# Side-chain changes in a minibinder against a Meiothermus nucleotidyltransferase domain protein

The target was a nucleotidyltransferase domain protein from Meiothermus.

Target sequence: MATLAGETLESIVALIRERLSPLAIYLFGSQAEGQAQPGSDLDIAVLGSAPYDPWALFVLAQDLVVLQESQPEVDLVDLATAPPALRARVVTQGWRVYCANRLRCDLFEIRVLKEYAYLQEERRPILEDIQRRGRIYG

Starting binder sequence: MEFTKEEQIEILREALETVVEEFDEILDEFPEDFDEEDYSEETRFEIRVLMGKYKLIIELLRELKQ

Predicted starting complex, target first:
């Protein structure tokens, strides 16, 4: 009971490639996690060589809505400017439906995961200090 | 001999840190404007193996925390 048919996905990918010439396209959220139902939002992440014009993304998202019979809301995210946690979620839990260059896509994913891991390490001393203060009573 | 849940989590966390360090080492070999023709199939395979290790460790950690 997929809400996104293969022909529709191909059309979505084709339009994004035409407008943005991306290095990669990901589905994430309910569509990628097998929880999609009729009318579910369509969460798409794109990666280019540089950040995209936000207006171009807005217009494309509206065109993607119209492309689909159910006209679900489309959230089109630029991975170049997305927050680190969102990038990590897309890379680990998303579905890479298009990749122009496997080596470059794989290196991007590694960079995302490394940067997210280091961000979590920066937070670790703060969390351990809080736990240490709580254990001072003992 | 089996490891406790807490020991398994610690082993996996240490393994994850090692993979992240290997990500750093790999990325140092790729300047921003690299030419992909300069890199062997062995290097490309190594990258895929590291990505696989990372994703497996994360999934195992997620399962243990449930």
């Amino acid at each position: 009971m997929a809400t996104l048919a293969g022909e529709t996905l191909e059309s979505i990918v084709a339009l994004i490639r035409e407008r943005l010439s991306p290095l990669a396209i990901y589905l994430f959220g309910s569509q990628a996690e097998g929880q999609a139902q009729p009318g579910s939002d369509l969460d798409i992440a794109v990666l280019g060589s540089a950040p995209y014009d936000p207006w171009a993304l807005f217009v494309l998202a509206q065109d993607l809505v119209v492309l689909q019979e159910s006209q679900p809301e489309v959230d089109l995210v630029d991975l170049a400017t997305a927050p680190p946690a969102l990038r990590a979620r897309v890379v680990t839990q998303g579905w890479r439906v298009y990749c122009a260059n496997r080596l470059r896509c794989d290196l991007f994913e590694i960079r995302v995961l490394k940067e997210y891991a280091y961000l979590q390490e920066e937070r670790r001393p703060i969390l351990e200090d809080i736990q240490r203060r709580g254990r001072i009573y003992g | 001999m089996e490891f406790t849940k807490e020991e398994q989590i610690e082993i996996l966390r240490e393994a994850l840190e090692t993979v992240v360090e290997e990500f750093d080492e790999i990325l140092d070999e790729f300047p921003e404007d690299f030419d992909e023709e300069d890199y062997s199939e062995e290097t490309r395979f190594e990258i895929r193996v590291l990505m696989g290790k990372y994703k497996l460790i994360i999934e195992l950690l997620r399962e243990l925390k449930q």

All structures and binding outcomes described here were computed, and none was measured.

## E32K

E32K was worth a look because it reversed a charge without moving predicted binding. In the binder's loop, E32 had no stable contact with the target, and K32 only grazed target R104. Binder E36 gained a salt bridge to that arginine, with no evident benefit. The starting sequence remained the working design.

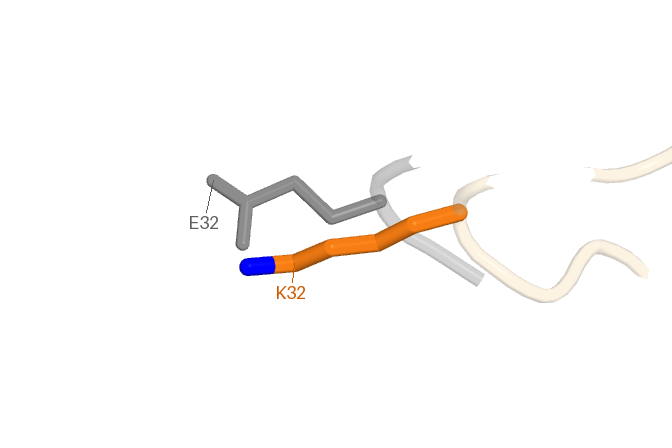
E32K is shown with no target residue near enough to draw; close-ups color the old side chain gray, the new one orange and any target residues blue. The close-ups each come from a single predicted structure, whose polar contacts are dashed; the text follows the consensus of the predictions, so the two can differ.

## F23Y, Y54M and K55L

The variant with F23Y, Y54M and K55L was expected to bind far less tightly than the working design. F23 in the binder's first helix had rested against target I110, L113 and K114. In the second helix, Y54 had met target L113, and K55 had brushed target V91. The variant could not be placed reliably on the target and was dropped. A hydroxyl at position 23 may have suited its largely nonpolar surroundings poorly, but no single change could be blamed.

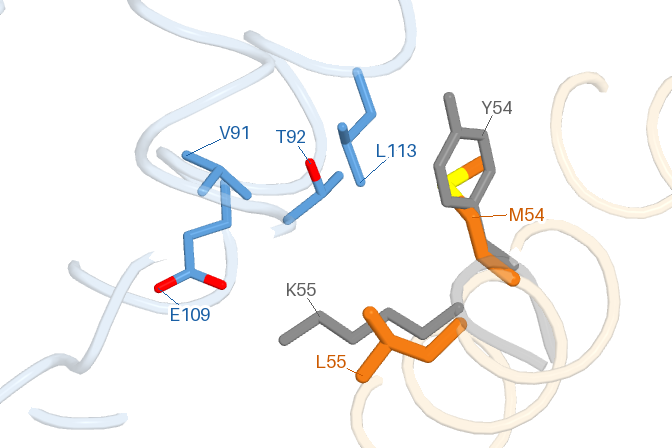
Y54M and K55L are shown with target V91, T92, E109 and L113, with the variant laid onto the earlier design's pose.

## L27F, F34L and R48K

Modelled against the target, the combination of L27F, F34L and R48K showed a loss in affinity. L27 in the first helix had contacted target L107, I110 and R111, whereas F27 reached only R111. In the loop, L34 kept target L103 but lost R104. R48K in the second helix removed a like-charge approach to target R102 and left no stable contact.

Binder E36 traded its hydrogen bond to target N101 for a salt bridge to target R102, and binder D24 lost its packing against target K114. Phenylalanine may have fitted the leucine's site poorly, although its effect was not isolated. None of the changes was kept.

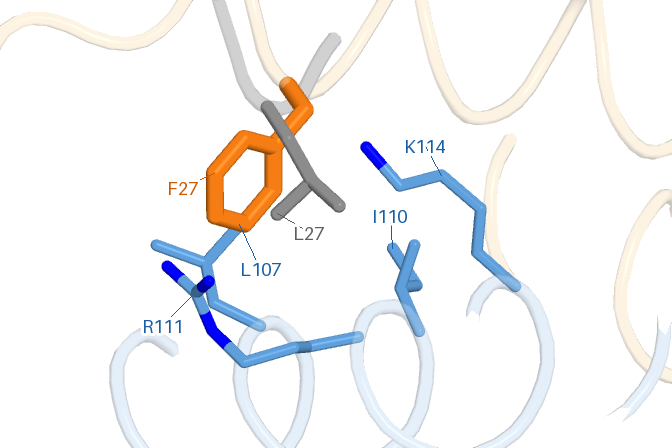
L27F is shown with target L107, I110, R111 and K114.

## K55F

K55F was predicted to leave binding about the same. The lysine had only skimmed target V91, while the phenylalanine lay against target T92 and L113. Extra nonpolar contact from this second-helix position apparently offered little net advantage, and K55 stayed.

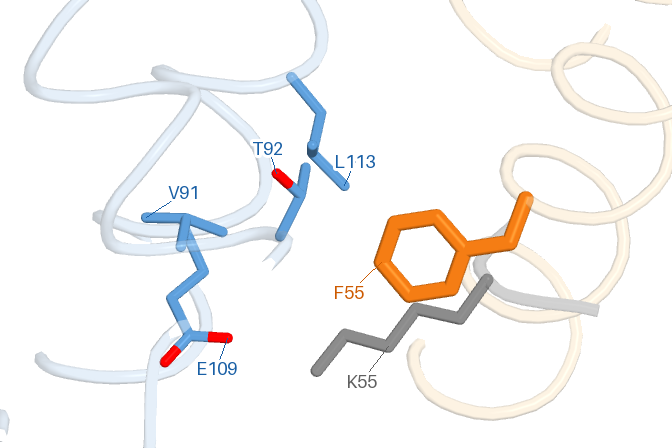
K55F is shown with target V91, T92, E109 and L113.

## Y54Q

Y54Q led to a large loss in predicted affinity. The tyrosine had leaned on target L113, and with glutamine the binder had no dependable placement. A flexible polar amide was probably a poor partner for the leucine side chain. The change was discarded.

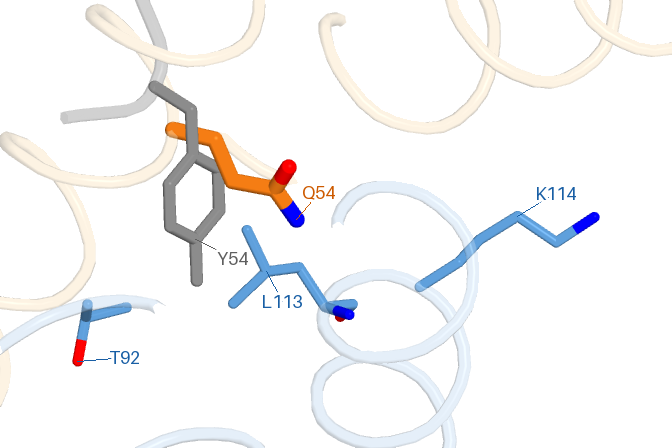
Y54Q is shown with target T92, L113 and K114.

## D24V and M51E

Following D24V and M51E, the binder was predicted to bind much more weakly. D24 in the first helix had formed a salt bridge with target K114 and a hydrogen bond to target Y118. M51 in the second helix had contacted target I110. No trustworthy complex emerged, and the pair was dropped. Removing the charge pair or placing a carboxylate beside the isoleucine could each have contributed.

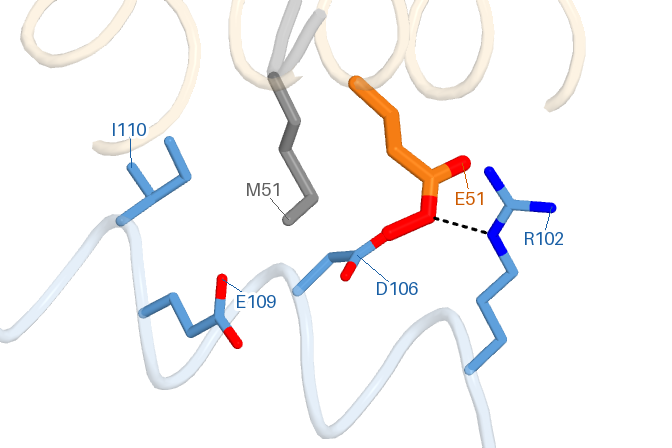
M51E is shown with target R102, D106, E109 and I110.

## V20A and F23L

The pairing of V20A and F23L was of interest because it severely impaired predicted binding. V20 had sat against target K114 and Y118, and F23 against target I110, L113 and K114. With both first-helix side chains shortened, the binder's position became uncertain. The replacements were still nonpolar, which suggested that size and shape also mattered here. Neither was retained.

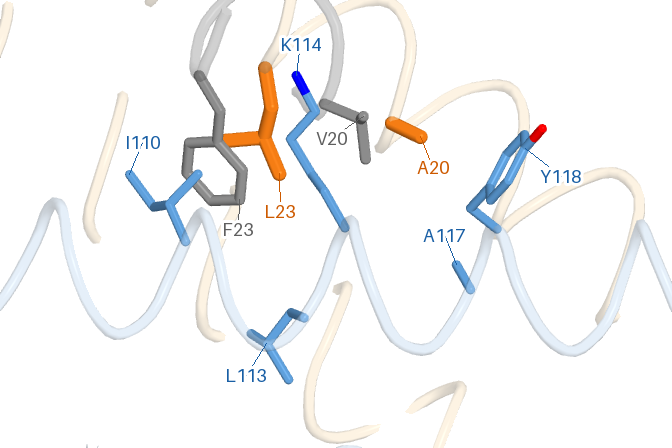
F23L and V20A are shown with target I110, L113, K114, A117 and Y118.

## V20Q

The V20Q variant was expected to bind less tightly than the working design. Glutamine gave up the valine's contacts with target K114 and Y118 and made only glancing contact with target A117. Binder R48 gained a salt bridge to target D106 and contact with target R102, but also approached the like charge of target R96. V20 was kept, its compact nonpolar shape apparently a better match for the lysine's hydrocarbon stem and the tyrosine ring.

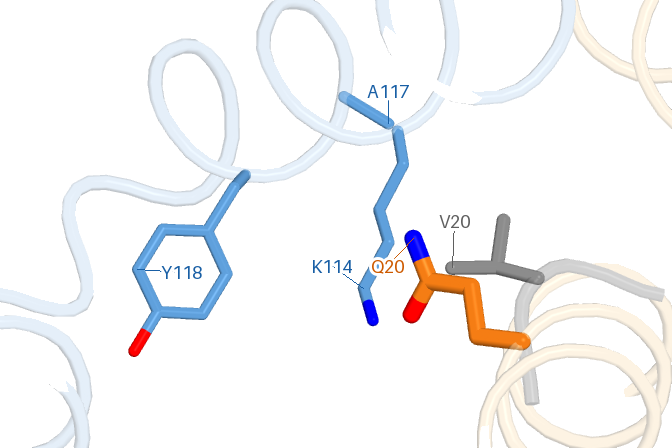
V20Q is shown with target K114, A117 and Y118.

## Y54T

Modelled against the target, Y54T showed essentially no change in affinity. Threonine preserved the contact with target L113. Binder K55 settled against target V91 and L113, and binder I58 against target T92, while binder D24 lost its packing on target K114.

An aromatic ring therefore seemed dispensable at position 54. Threonine's methyl group, helped by the neighboring contacts, may have supplied packing that glutamine could not. The working design kept Y54.

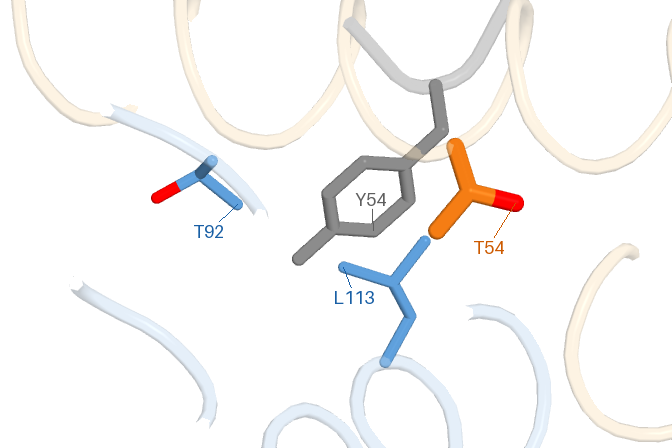
Y54T is shown with target T92 and L113.

## F34Y

F34Y was predicted to strengthen binding. The loop phenylalanine had rested on target L103 and R104, whereas the tyrosine scarcely reached L103, so the contacts did not explain the gain. F34Y was carried into the working design.

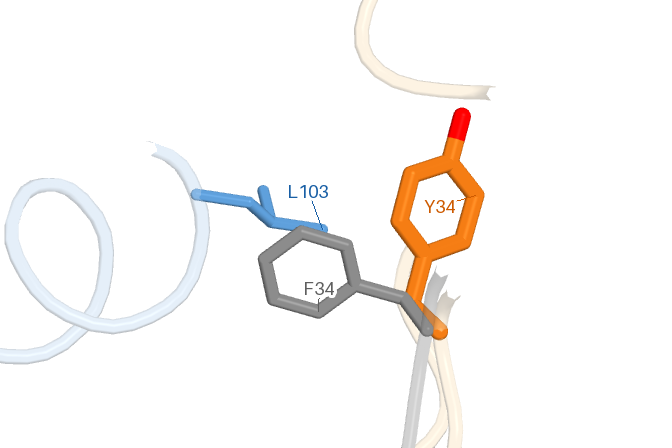
F34Y is shown with target L103, with the old binder laid onto the new pose.

## E10H, D24N and Y54Q

Together, E10H, D24N and Y54Q led to a large loss in predicted affinity. In the working design, first-helix residues E10 and D24 had formed salt bridges with target R124 and K114, respectively. Y54 had contacted target T92 and L113 and hydrogen-bonded to the L113 backbone. The variant had no credible bound arrangement and was dropped. Y54Q had been very damaging alone and may have sufficed here, so the cost of removing the two acids remained unknown.

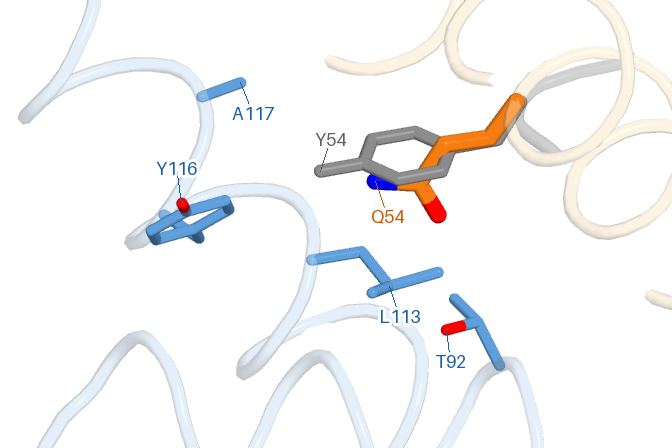
Y54Q is shown with target T92, L113, Y116 and A117, with the variant laid onto the earlier design's pose.

## R13Y and R44Q

Following R13Y and R44Q, the binder was predicted to bind more strongly. R13 in the first helix had made a salt bridge with target E128 but lay close to the positive charge of target R124. Y13 gave up that bridge and rested against target E121 and R124. In the second helix, R44 had similarly faced target R102, and Q44 kept that contact while adding a hydrogen bond.

The binder shifted on the target, and its I47 met target I110. Relief of charge repulsion was a plausible explanation at either site, though the contributions were not separated. Both changes were carried forward.

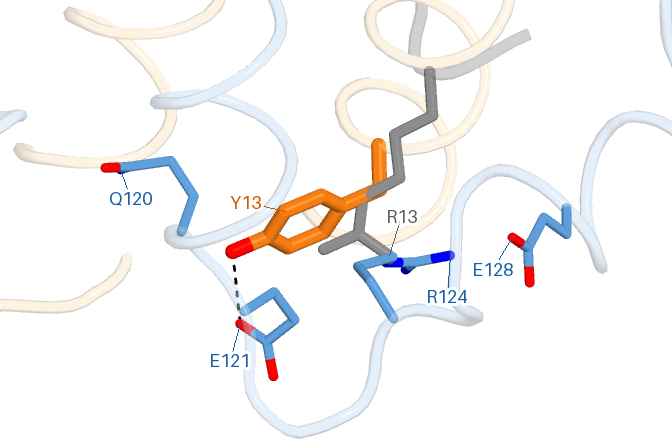
R13Y is shown with target Q120, E121, R124 and E128.

## E17R, Q44Y and I58M

The set of E17R, Q44Y and I58M was of interest because it improved predicted binding. R17 in the first helix lost the glutamate's salt bridges to target R124 and R133 and found no stable partner. Y44 stayed against target R102 without the hydrogen bond. In the second helix, M58 reached target Y116 in addition to Q120, which isoleucine had already touched.

The binder shifted again. Its V20 gained contact with target Y118, and its E41 and R48 formed salt bridges with target R102 and D106, respectively. Its K55 lost a hydrogen bond to the backbone of target T92. The new packing and charge pairs may have outweighed the losses, but no change could be credited alone. All three entered the working design.

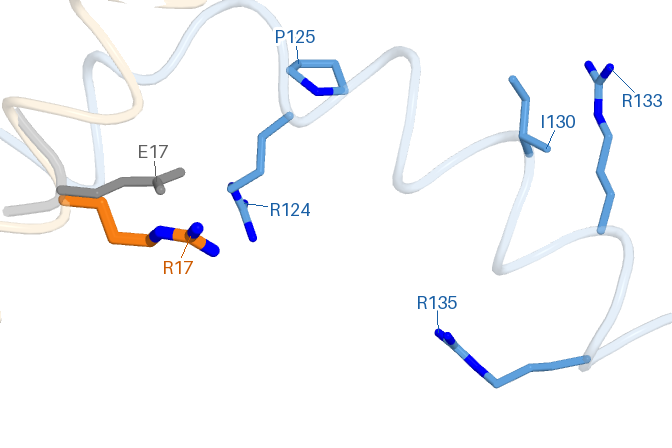
E17R is shown with target R124, P125, I130, R133 and R135.

## F23L

The F23L variant was expected to bind less tightly than the working design. Phenylalanine had spanned target I110 and L113, while leucine reached only I110, and binder V20 lost contact with target Y118. The larger ring seemed necessary to cover both nonpolar residues, consistent with the earlier result for V20A and F23L together. F23 stayed.

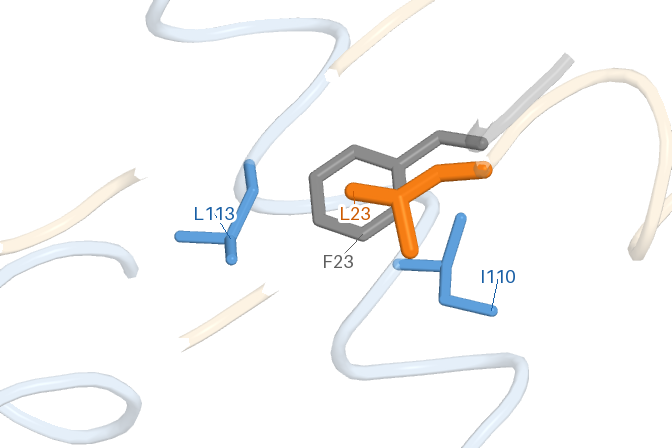
F23L is shown with target I110 and L113.

## T18G

Modelled against the target, T18G showed no appreciable change in affinity. Neither residue at this first-helix position had a lasting contact with the target. Binder V20 again lost target Y118, which suggested that this loss alone had not accounted for the F23L result. T18G was not adopted.

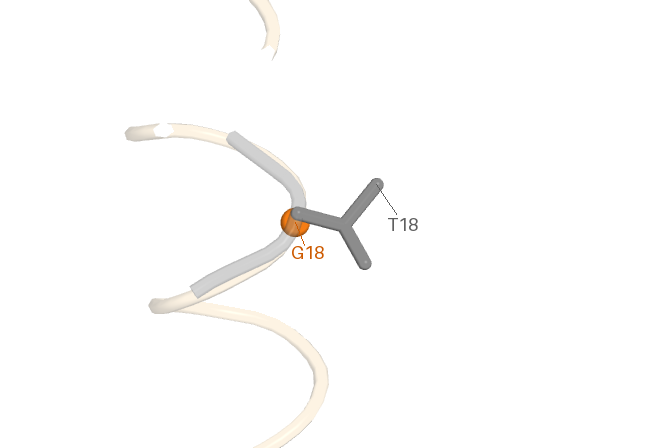
T18G is shown with no target residue near enough to draw.

## Y39V and K65E

Y39V with K65E was predicted to leave binding roughly unchanged. Loop residue Y39 had contacted target R102, L103 and D106 and hydrogen-bonded to D106, whereas valine kept only L103. Near the end of the second helix, K65E removed a marginal contact with target Q120. Binder R48 lost its salt bridge to target D106, but new contacts from binder Y44 to target L103 and binder I47 to target D106 may have compensated. Neither change was kept.

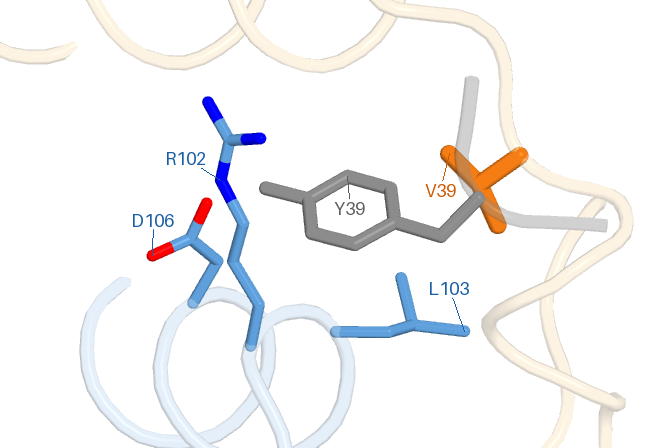
Y39V is shown with target R102, L103 and D106.

## E36P

E36P led to approximate parity in predicted affinity. The loop glutamate's hydrogen bond to target N101 gave way to faint proline contacts with target N101 and L103. That bond apparently contributed little, and the working design was left as it was.

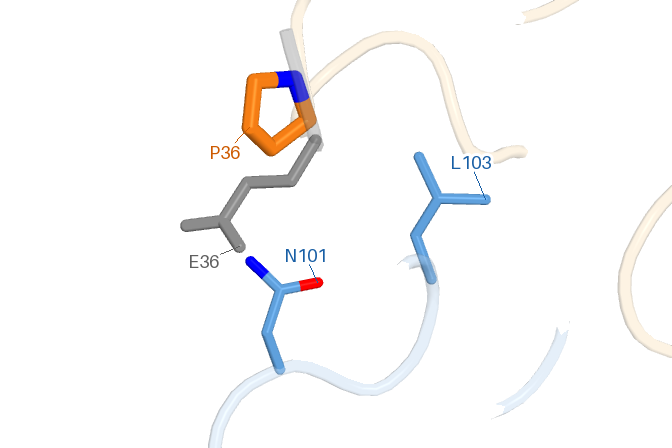
E36P is shown with target N101 and L103.

## K5R, P31N and M51K

Following K5R, P31N and M51K, the binder was predicted to bind about as strongly as before. Position 5 in the first helix and position 31 in the loop had no stable target contact before or after. M51 had lain against target E109 and L113, while K51 formed a salt bridge with E109. Binder R48 lost its bridge to target D106. The new charge pair may have offset the lost interactions. These changes were not adopted.

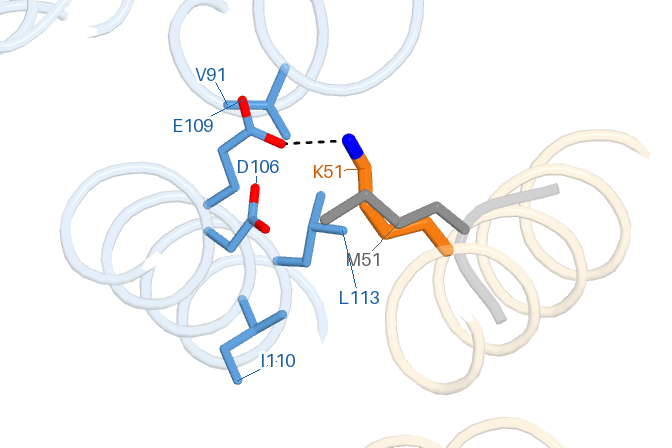
M51K is shown with target V91, D106, E109, I110 and L113.

## Final design: R13Y, E17R, F34Y, R44Y and I58M

The best design overall carried R13Y, E17R, F34Y, R44Y (by way of Q44) and I58M. Its predicted binding was far better than that of the starting design, and its interface was modelled with confidence.

Final binder sequence: MEFTKEEQIEILYEALRTVVEEFDEILDEFPEDYDEEDYSEETYFEIRVLMGKYKLIMELLRELKQ

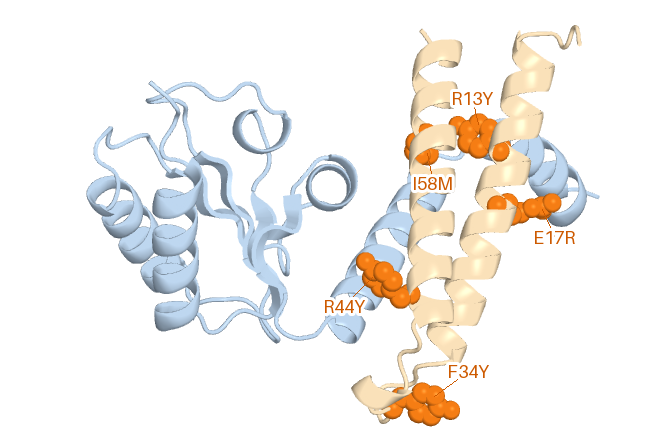
The final complex is shown with the target in pale blue, the binder in pale orange and the side chains that differ from the start as orange spheres.

## What the predictions favored

The predictions favored a closely fitted nonpolar binder face along the target helix that includes L107, I110, L113, K114 and Y118. Its center was a compact valine at binder position 20, phenylalanine at 23 and, on less direct evidence, leucine at 27. Position 54 appeared to need a side chain that held contact with target L113, as both tyrosine and threonine did. Binder L16, I26 and F30 extended this face but were never varied, and M58 reached target Y116 and Q120.

Around that face, the favored design paired binder D24, E41 and R48 with the opposite charges of target K114, R102 and D106, respectively. It had uncharged tyrosines at binder positions 13 and 44, which ended against target Q120 and R102, although both arose in combined changes. Tyrosine was also preferred at 34, for no evident structural reason. Binder positions 18, 32, 36 and 55 tolerated single changes, and V39 and K51 were tolerated within combinations.

The predictions argued most directly against glutamine at binder position 20 or 54 and leucine at 23. Combined changes also suggested avoiding alanine at 20, tyrosine at 23, phenylalanine at 27, glutamate at 51, loss of the acid at 24, and positive charges placed against target R102 or R124.